The target is ribosomal RNA large subunit methyltransferase H, from bacteria.

Target sequence: MNFKIIYISSEKNSNIEILVNNYIKKIKHLAEIDLFKIHNKNKSKKKKFNIDYESNLIINQLSKNDINILLDEKGDVYETIKFSRFIQKKFLYTSKKIVFIIGGAYGFNEKLNKTIEKKISLSKFTYTHDMARLLLIEQIYRAITIIKNIPYHNQ

Starting minibinder sequence: MSEAERLARELRARAEDAEDFAYAYILRALADLLEMGPDEFDEHFRVYVDFLRANPELREDFADIVRQIASIASEKFGGRRYDFN

Predicted structure:
Amino acid sequence: MNFKIIYISSEKNSNIEILVNNYIKKIKHLAEIDLFKIHNKNKSKKKKFNIDYESNLIINQLSKNDINILLDEKGDVYETIKFSRFIQKKFLYTSKKIVFIIGGAYGFNEKLNKTIEKKISLSKFTYTHDMARLLLIEQIYRAITIIKNIPYHNQ
Amino acid sequence: MSEAERLARELRARAEDAEDFAYAYILRALADLLEMGPDEFDEHFRVYVDFLRANPELREDFADIVRQIASIASEKFGGRRYDFN
Repeated sequence: MNFKIIYISSEKNSNIEILVNNYIKKIKHLAEIDLFKIHNKNKSKKKKFNIDYESNLIINQLSKNDINILLDEKGDVYETIKFSRFIQKKFLYTSKKIVFIIGGAYGFNEKLNKTIEKKISLSKFTYTHDMARLLLIEQIYRAITIIKNIPYHNQ
Repeated sequence: MSEAERLARELRARAEDAEDFAYAYILRALADLLEMGPDEFDEHFRVYVDFLRANPELREDFADIVRQIASIASEKFGGRRYDFN
């Protein structure tokens, strides 16, 4: 199983980074995972400029040979078991990488939205983009433990 | 079995049945707090409390559990205070 997470660098929450790193460490014993941080070197006070620039940086990282999935509050909602089955089914039929995309604080533009067909929502609840990354990574770890029949906590 | 161990097992069992990812995560995260040392607890507790505060429905649902966890931690860590308000 090979995963990638593309995300826009944020002003950060160091406590969230600690939590994220703990789950990445656990995942790396069971699967391949790469976190690809995008830095907006041309930050502007103009919100639309940042959205367009950040969206183009993301698009430049995408491959048609990967399974690209955009995190979007309007996307398909999954529960844990259905998410694990979705992941398992994708790896059963292909050796392609599953790539999750998390936009910046300002979101993403229509071009990026049109480029990525598959969209998922992590929750009906409100969360920051740093929290979205944590939730996603924890659910990837949970999905791997279900697929491999490994106890989530008793390890 | 201690109070902390019983609560952690209950929260993890509830997380298995939760449909929403964030709801399931917060249940597991609160259970993990019960197994942490003081410095790790302080860092993680803040993240989880901030998330609950942003979501009034979750805040209401978890208020008693968070207070119970804070009470256990306060006793365990030499009287440290943990504010959920």

Every structure and every effect on binding described here is a computed prediction, not a measurement.

## Candidate 1: position 57

Q: Is E to F at position 57, in the binder's fourth helix, predicted to be deleterious to binding?

A: Yes, compared with the parent (the best design so far, here the starting one). The binder's E57 only grazes the target's K124 and F125, and with F the complex cannot be modelled with confidence. So faint an original contact does not explain the loss, and the edit is dropped.

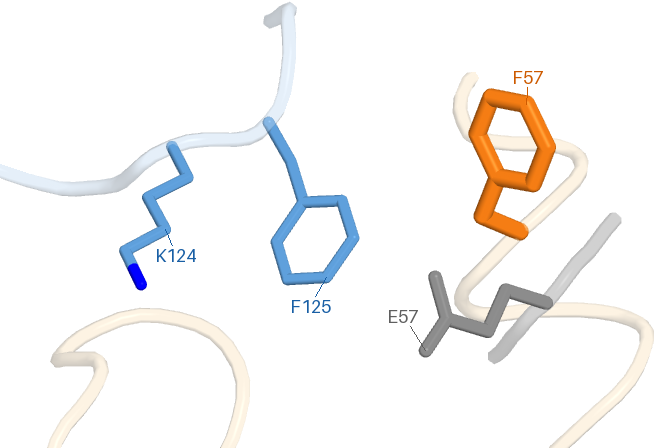
E to F at position 57 beside the target's K124 and F125, with the old side chain gray, the new one orange and target residues blue. Each close-up shows one of several predicted models, with close polar atoms joined by dashes; some don't hold up in repeat predictions, and the text doesn't count them.

## Candidate 2: position 44

Q: Would the binder be expected to bind better or worse after H to F at position 44, in its third helix?

A: Better. H44 rests against the target's L19, while F44 also reaches N15 and I18. The larger, nonpolar ring probably covers this greasy helical surface more fully. Elsewhere, the binder's E57 gains a salt bridge to K124 and contact with F125, while its E35 loses a hydrogen bond to H153 and its V47 leaves L19. This candidate becomes the parent.

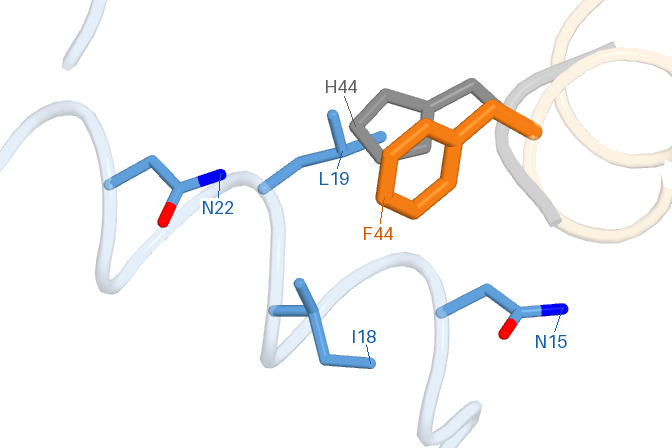
H to F at position 44, with the target's N15, I18, L19 and N22.

## Candidate 3: position 22

Q: Weaker or stronger in the prediction: the binder with A to V at position 22, in its second helix?

A: Much weaker. A22 sets its methyl group against the target's L135, and the V variant has no reliable bound arrangement. A branched side chain may be too bulky here, and it also suits a helix less well. A22 stays.

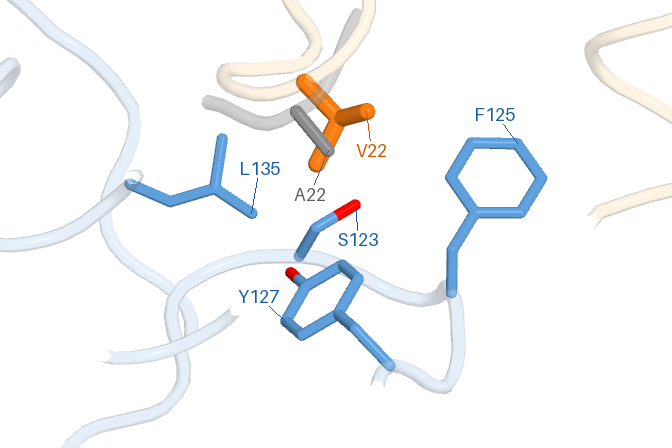
A to V at position 22, with the target's S123, F125, Y127 and L135.

## Candidate 4: position 43

Q: Does the variant with E to L at position 43, in the third helix, show enhanced predicted affinity over the parent?

A: No, greatly diminished. E43 lies against the target's N15 and hydrogen-bonds to it through the binder's backbone. With L, the binder's placement becomes uncertain. Leucine has the same backbone, so the trouble may be a bulky nonpolar group in a polar spot. The parent stands.

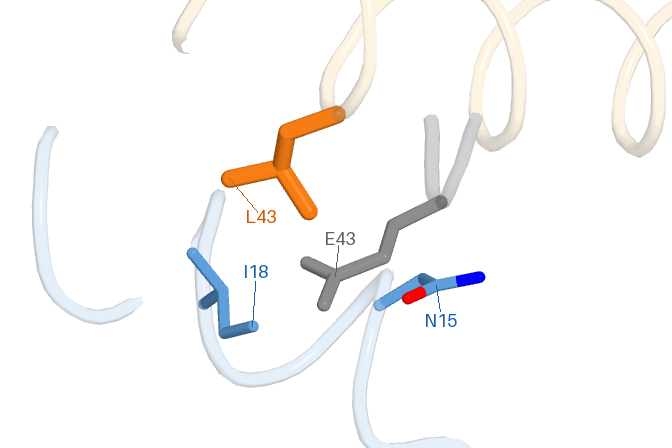
E to L at position 43, with the target's N15 and I18.

## Candidate 5: position 21

Q: Is F to H at position 21, in the second helix, predicted to harm binding?

A: Yes, severely. F21 nestles among the target's Y78, E79, T80, F83, L122 and Q139, whereas the H variant yields no trustworthy complex. Histidine offers a ring, but its polar nitrogens are probably costly to bury beside F83 and L122. F21 is retained.

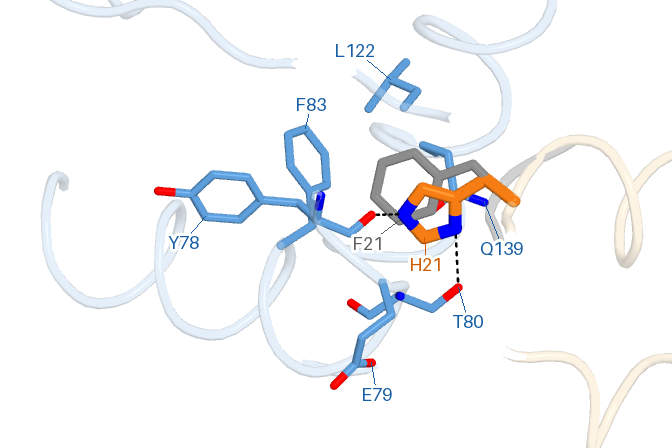
F to H at position 21, with the target's Y78, E79, T80, F83, L122 and Q139.

## Candidate 6: position 22

Q: Should the binder bind better or worse, as modelled, after A to S at position 22?

A: Far worse. In place of alanine's contact with the target's L135, there is no dependable pose at all. Serine is small but brings a hydroxyl to a nonpolar neighbor. Together with the V result, this suggests that the site needs both small size and nonpolar character, so A22 remains.

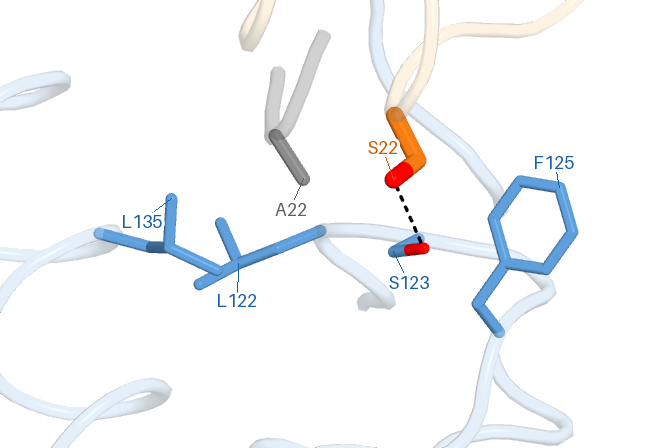
A to S at position 22, with the target's L122, S123, F125 and L135.

## Candidate 7: position 25

Q: Weaker or stronger, by prediction: the binder with Y to M at position 25, in its second helix?

A: Weaker by a wide margin. The binder's Y25 lies across the target's Y23, M131, L134, L135 and E138, and the M variant finds no convincing fit. Methionine is hydrophobic, but its thin, flexible chain probably cannot replace a broad, rigid ring. The edit is discarded.

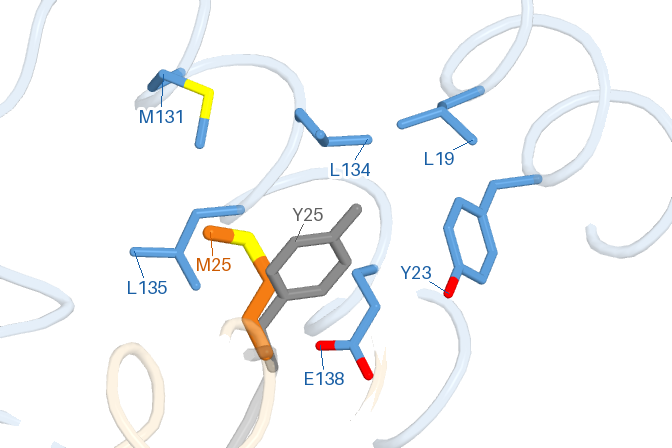
Y to M at position 25, with the target's L19, Y23, M131, L134, L135 and E138.

## Candidate 8: position 16

Q: Does E to A at position 16, in the first helix, enhance computed affinity over the parent?

A: No, it diminishes it. E16 forms a salt bridge with the target's R142, while A16 has no lasting contact. The binder's F44 also slips off N15, and its E57 loses the salt bridge to K124. The charge pair with R142 appears to be useful, and E16 is kept.

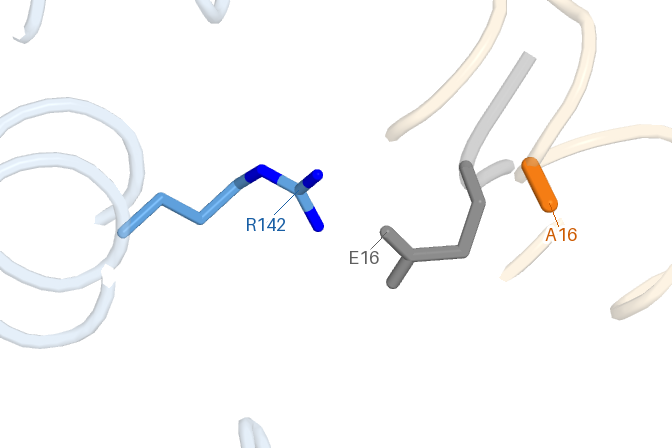
E to A at position 16, with the target's R142.

## Candidate 9: position 25

Q: Is Y to F at position 25 expected to be deleterious to binding?

A: No; it is advantageous. The ring keeps the target's L134, L135 and E138 as neighbors, though it gives up the target's Y23 and M131. Removing the hydroxyl may spare the cost of burying it on a largely nonpolar patch. The binder's F21 also gains a backbone-to-backbone hydrogen bond with L122 and its R28 meets R142, while its F44 leaves N15. This is the new parent, carrying F25 and F44.

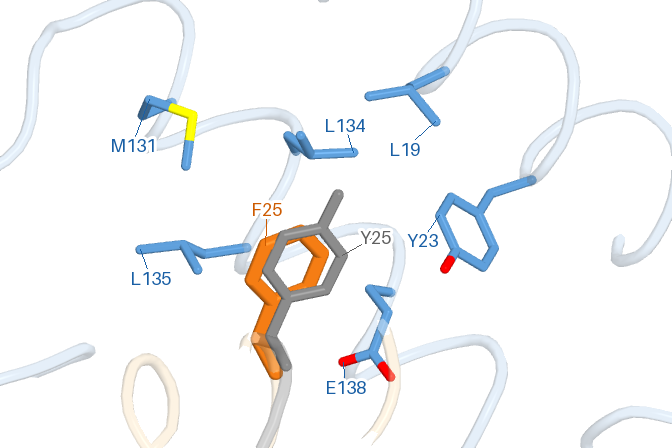
Y to F at position 25, with the target's L19, Y23, M131, L134, L135 and E138.

## Candidate 10: position 25

Q: Would predicted binding be better or worse after F to L at position 25?

A: Much worse. F25 sits on the target's L134, L135 and E138, but L25 leaves the complex without a credible pose. With Y and F both accommodated, and M and L both costly, the likely requirement is a flat aromatic ring. F25 stays.

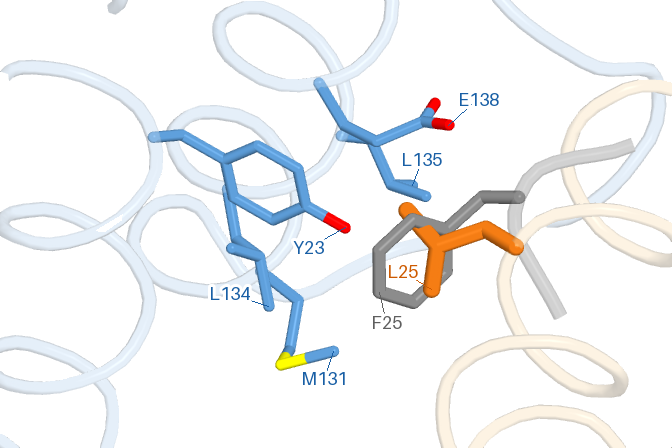
F to L at position 25, with the target's Y23, M131, L134, L135 and E138.

## Candidate 11: position 21

Q: Weaker or stronger in the model: the binder with F to P at position 21?

A: Far weaker. P21 touches the target's E79, L122 and Q139, but loses phenylalanine's contacts with Y78 and F83 and the backbone hydrogen bond with L122. The binder's A22 also parts from L135, although its F25 and F44 regain M131 and N15. Proline is probably too short to fill the pocket, and it has no backbone NH to donate. The parent is unchanged.

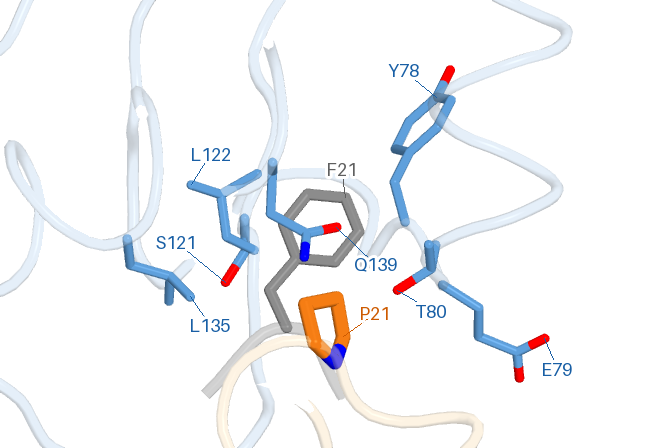
F to P at position 21, with the target's Y78, E79, T80, S121, L122, L135 and Q139.

## Candidate 12: position 15

Q: Does the variant with A to I at position 15, in the first helix, have higher predicted affinity than the parent?

A: No, much lower. A15 just brushes the target's T80, whereas I15 touches Y152 and hydrogen-bonds to R142 through its backbone. Other contacts appear too, but the binder's E16 loses its salt bridge to R142, its R12 no longer rests on H153, and its F21 loses the backbone bond with L122. The added bulk seems to shift the helix at the expense of more useful interactions. A15 remains.

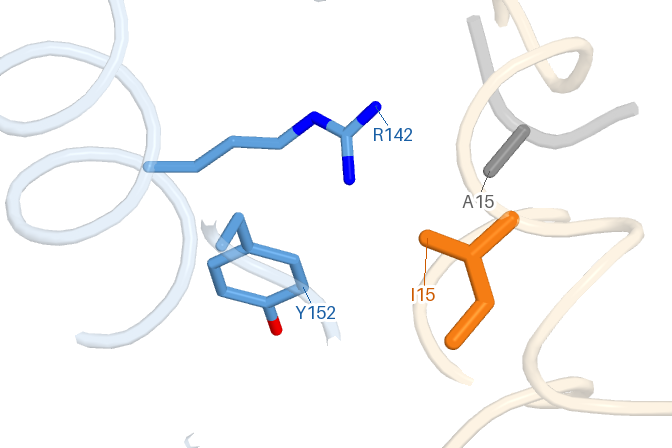
A to I at position 15, with the target's R142 and Y152.

## Candidate 13: position 19

Q: Is E to P at position 19, in the loop before the second helix, computed to be deleterious?

A: Yes. E19 sits near the like-charged E79 of the target, while P19 only skims V77, Y78 and E79. That removes a possible repulsion, but the binder's neighboring D20 loses its hydrogen bonds to S123 and the K124 backbone, along with its contact with F125. Proline may bend the loop out of register, and new contacts by the binder's A22, F25 and R28 do not make up for it. The edit is not kept.

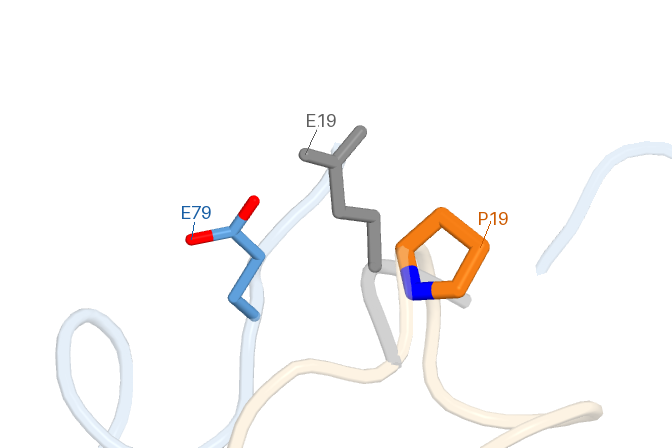
E to P at position 19, with the target's E79.

## Candidate 14: position 43

Q: Would the binder be predicted to bind better or worse after E to S at position 43?

A: Better. In this parent, E43 hardly reaches the target's N15 and I18, whereas S43 makes a backbone hydrogen bond to N15. A small polar side chain may let the helix settle closer, which would also fit the poor result with L. The binder's F21 loses its backbone bond with L122, yet the candidate becomes the parent, adding S43 to F25 and F44.

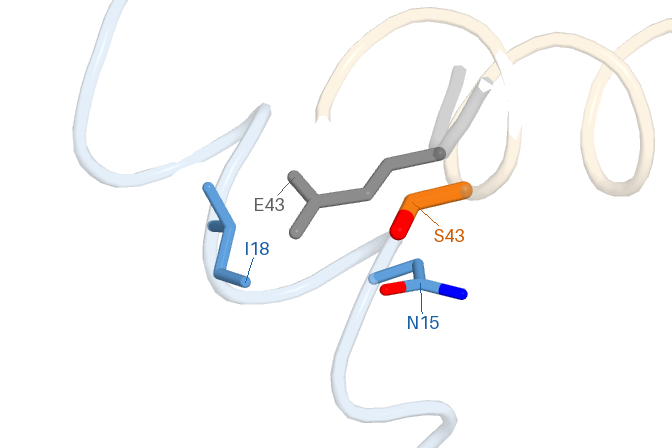
E to S at position 43, with the target's N15 and I18.

## Candidate 15: position 58

Q: Weaker or stronger, as computed: the binder with L to H at position 58, in its fourth helix?

A: Neither; it is about the same. Both side chains lean on the target's F125. The binder's A22 and F51 gain contact with that ring, while its E57 loses both F125 and the salt bridge to K124. These shifts may roughly cancel, and L58 stays.

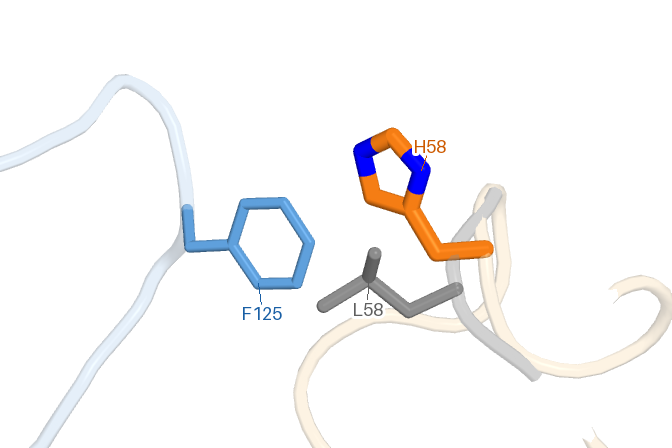
L to H at position 58, with the target's F125.

## Candidate 16: position 57

Q: Does E to F at position 57, made on the current parent, enhance predicted affinity?

A: No, it is sharply diminished. E57 now forms a salt bridge with the target's K124 and lies against F125, while F57 scarcely touches F125 and cannot pair with lysine. The binder's F21 also loses a backbone hydrogen bond that it makes to Q139 in this parent. The lost charge pair may add to the penalty, though F was also unfavorable before that pair formed. E57 is retained.

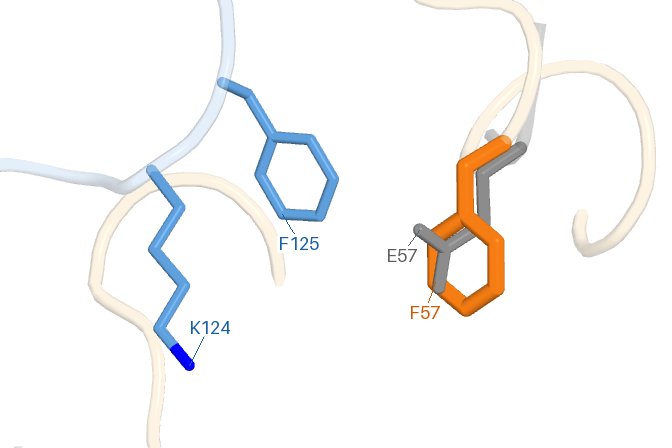
E to F at position 57, with the target's K124 and F125.

## Candidate 17: position 51

Q: Is F to E at position 51, in the third helix, expected to hurt binding?

A: Yes, greatly. F51 rests on the target's Y127 and M131. E51 keeps M131 and hydrogen-bonds to T128, but loses Y127. The binder's F21, E35 and E57 also lose their polar links to Q139, H153 and K124, respectively. The new hydrogen bond probably cannot repay the cost of putting a charge on a hydrophobic surface, and F51 stays.

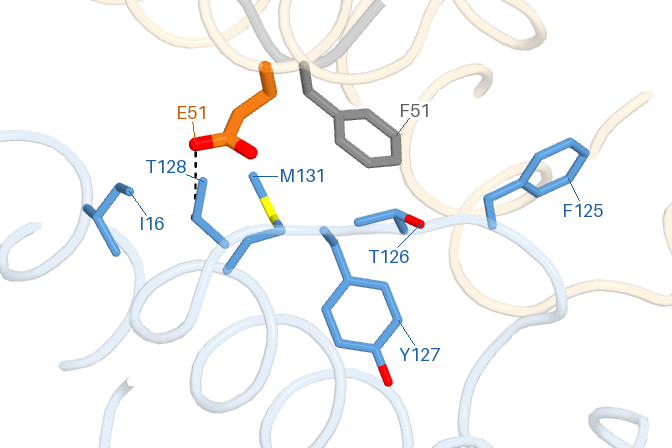
F to E at position 51, with the target's I16, F125, T126, Y127, T128 and M131.

## Candidate 18: position 20

Q: Would modelled binding be better or worse after D to Q at position 20, in the loop before the second helix?

A: Far worse. D20 hydrogen-bonds to the target's S123 and the backbone of K124, and touches F125. Q20 has only a backbone hydrogen bond to E79. The binder's F21 also loses its bond to Q139, and its A22 moves from L135 to F125. Aspartate's short reach and negative charge seem well matched to this target loop, so D20 is kept.

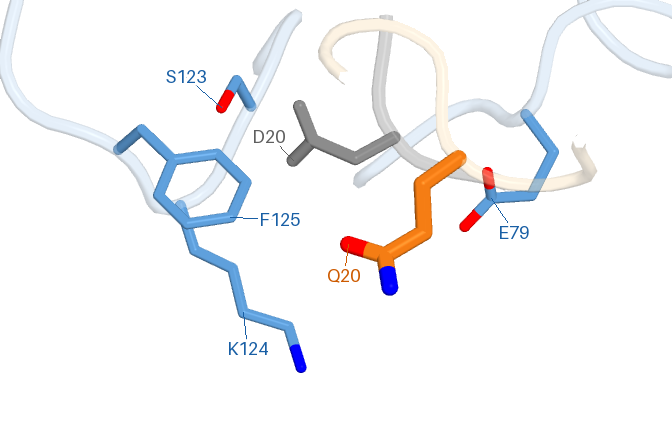
D to Q at position 20, with the target's E79, S123, K124 and F125.

## Candidate 19: position 21

Q: Weaker or stronger, by prediction: the binder with F to L at position 21?

A: Neither. L21 keeps contact with the target's Y78, E79, L122 and Q139, including the backbone hydrogen bond to Q139, and exchanges F83 for T80. Set beside H and P, this suggests that the pocket needs a sizeable hydrophobic side chain, which need not be aromatic. With no gain, F21 remains.

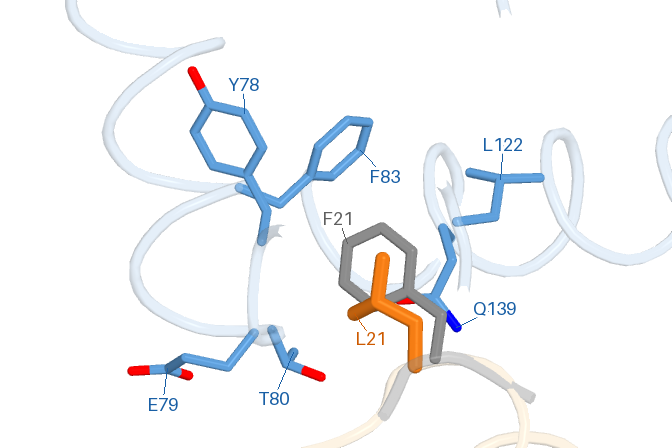
F to L at position 21, with the target's Y78, E79, T80, F83, L122 and Q139.

## The final design

The best design overall is candidate 14, which carries Y to F at position 25, E to S at position 43 and H to F at position 44. It is predicted to bind far better than the starting design, and its interface is modelled with confidence.

Final sequence: MSEAERLARELRARAEDAEDFAYAFILRALADLLEMGPDEFDSFFRVYVDFLRANPELREDFADIVRQIASIASEKFGGRRYDFN

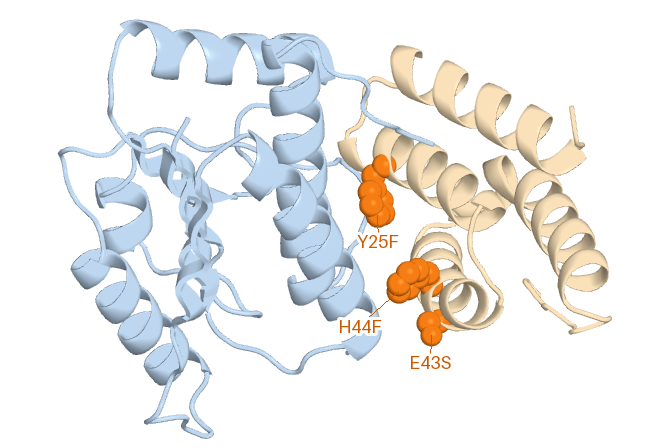
The final complex, with the target pale blue, the binder pale orange and the side chains that differ from the start as orange spheres.

## What this target wants from a binder

The predictions favor a hydrophobic center built on the binder's second helix. Position 21 takes F or L in the pocket by the target's Y78 and L122, position 22 needs alanine against L135, and position 25 needs an aromatic ring, preferably F, over L134 and L135. On the binder's third helix, they favor F44 against I18 and L19, F51 against Y127 and M131, and a small polar S43 beside N15.

Around this center, they favor acidic binder residues: D20 at the target's S123 and K124, E16 opposite R142, and E57 near K124. Position 58 accepts either L or H against F125.

The changes to avoid, by these predictions, are added bulk at binder positions 15 and 22, polar side chains at 21, 22 and 51, nonaromatic ones at 25, proline at 19 or 21, large hydrophobic ones at 43 and 57, and loss of the acid at 16 or 20. A new contact is not enough if it displaces the interactions that already hold the binder in place.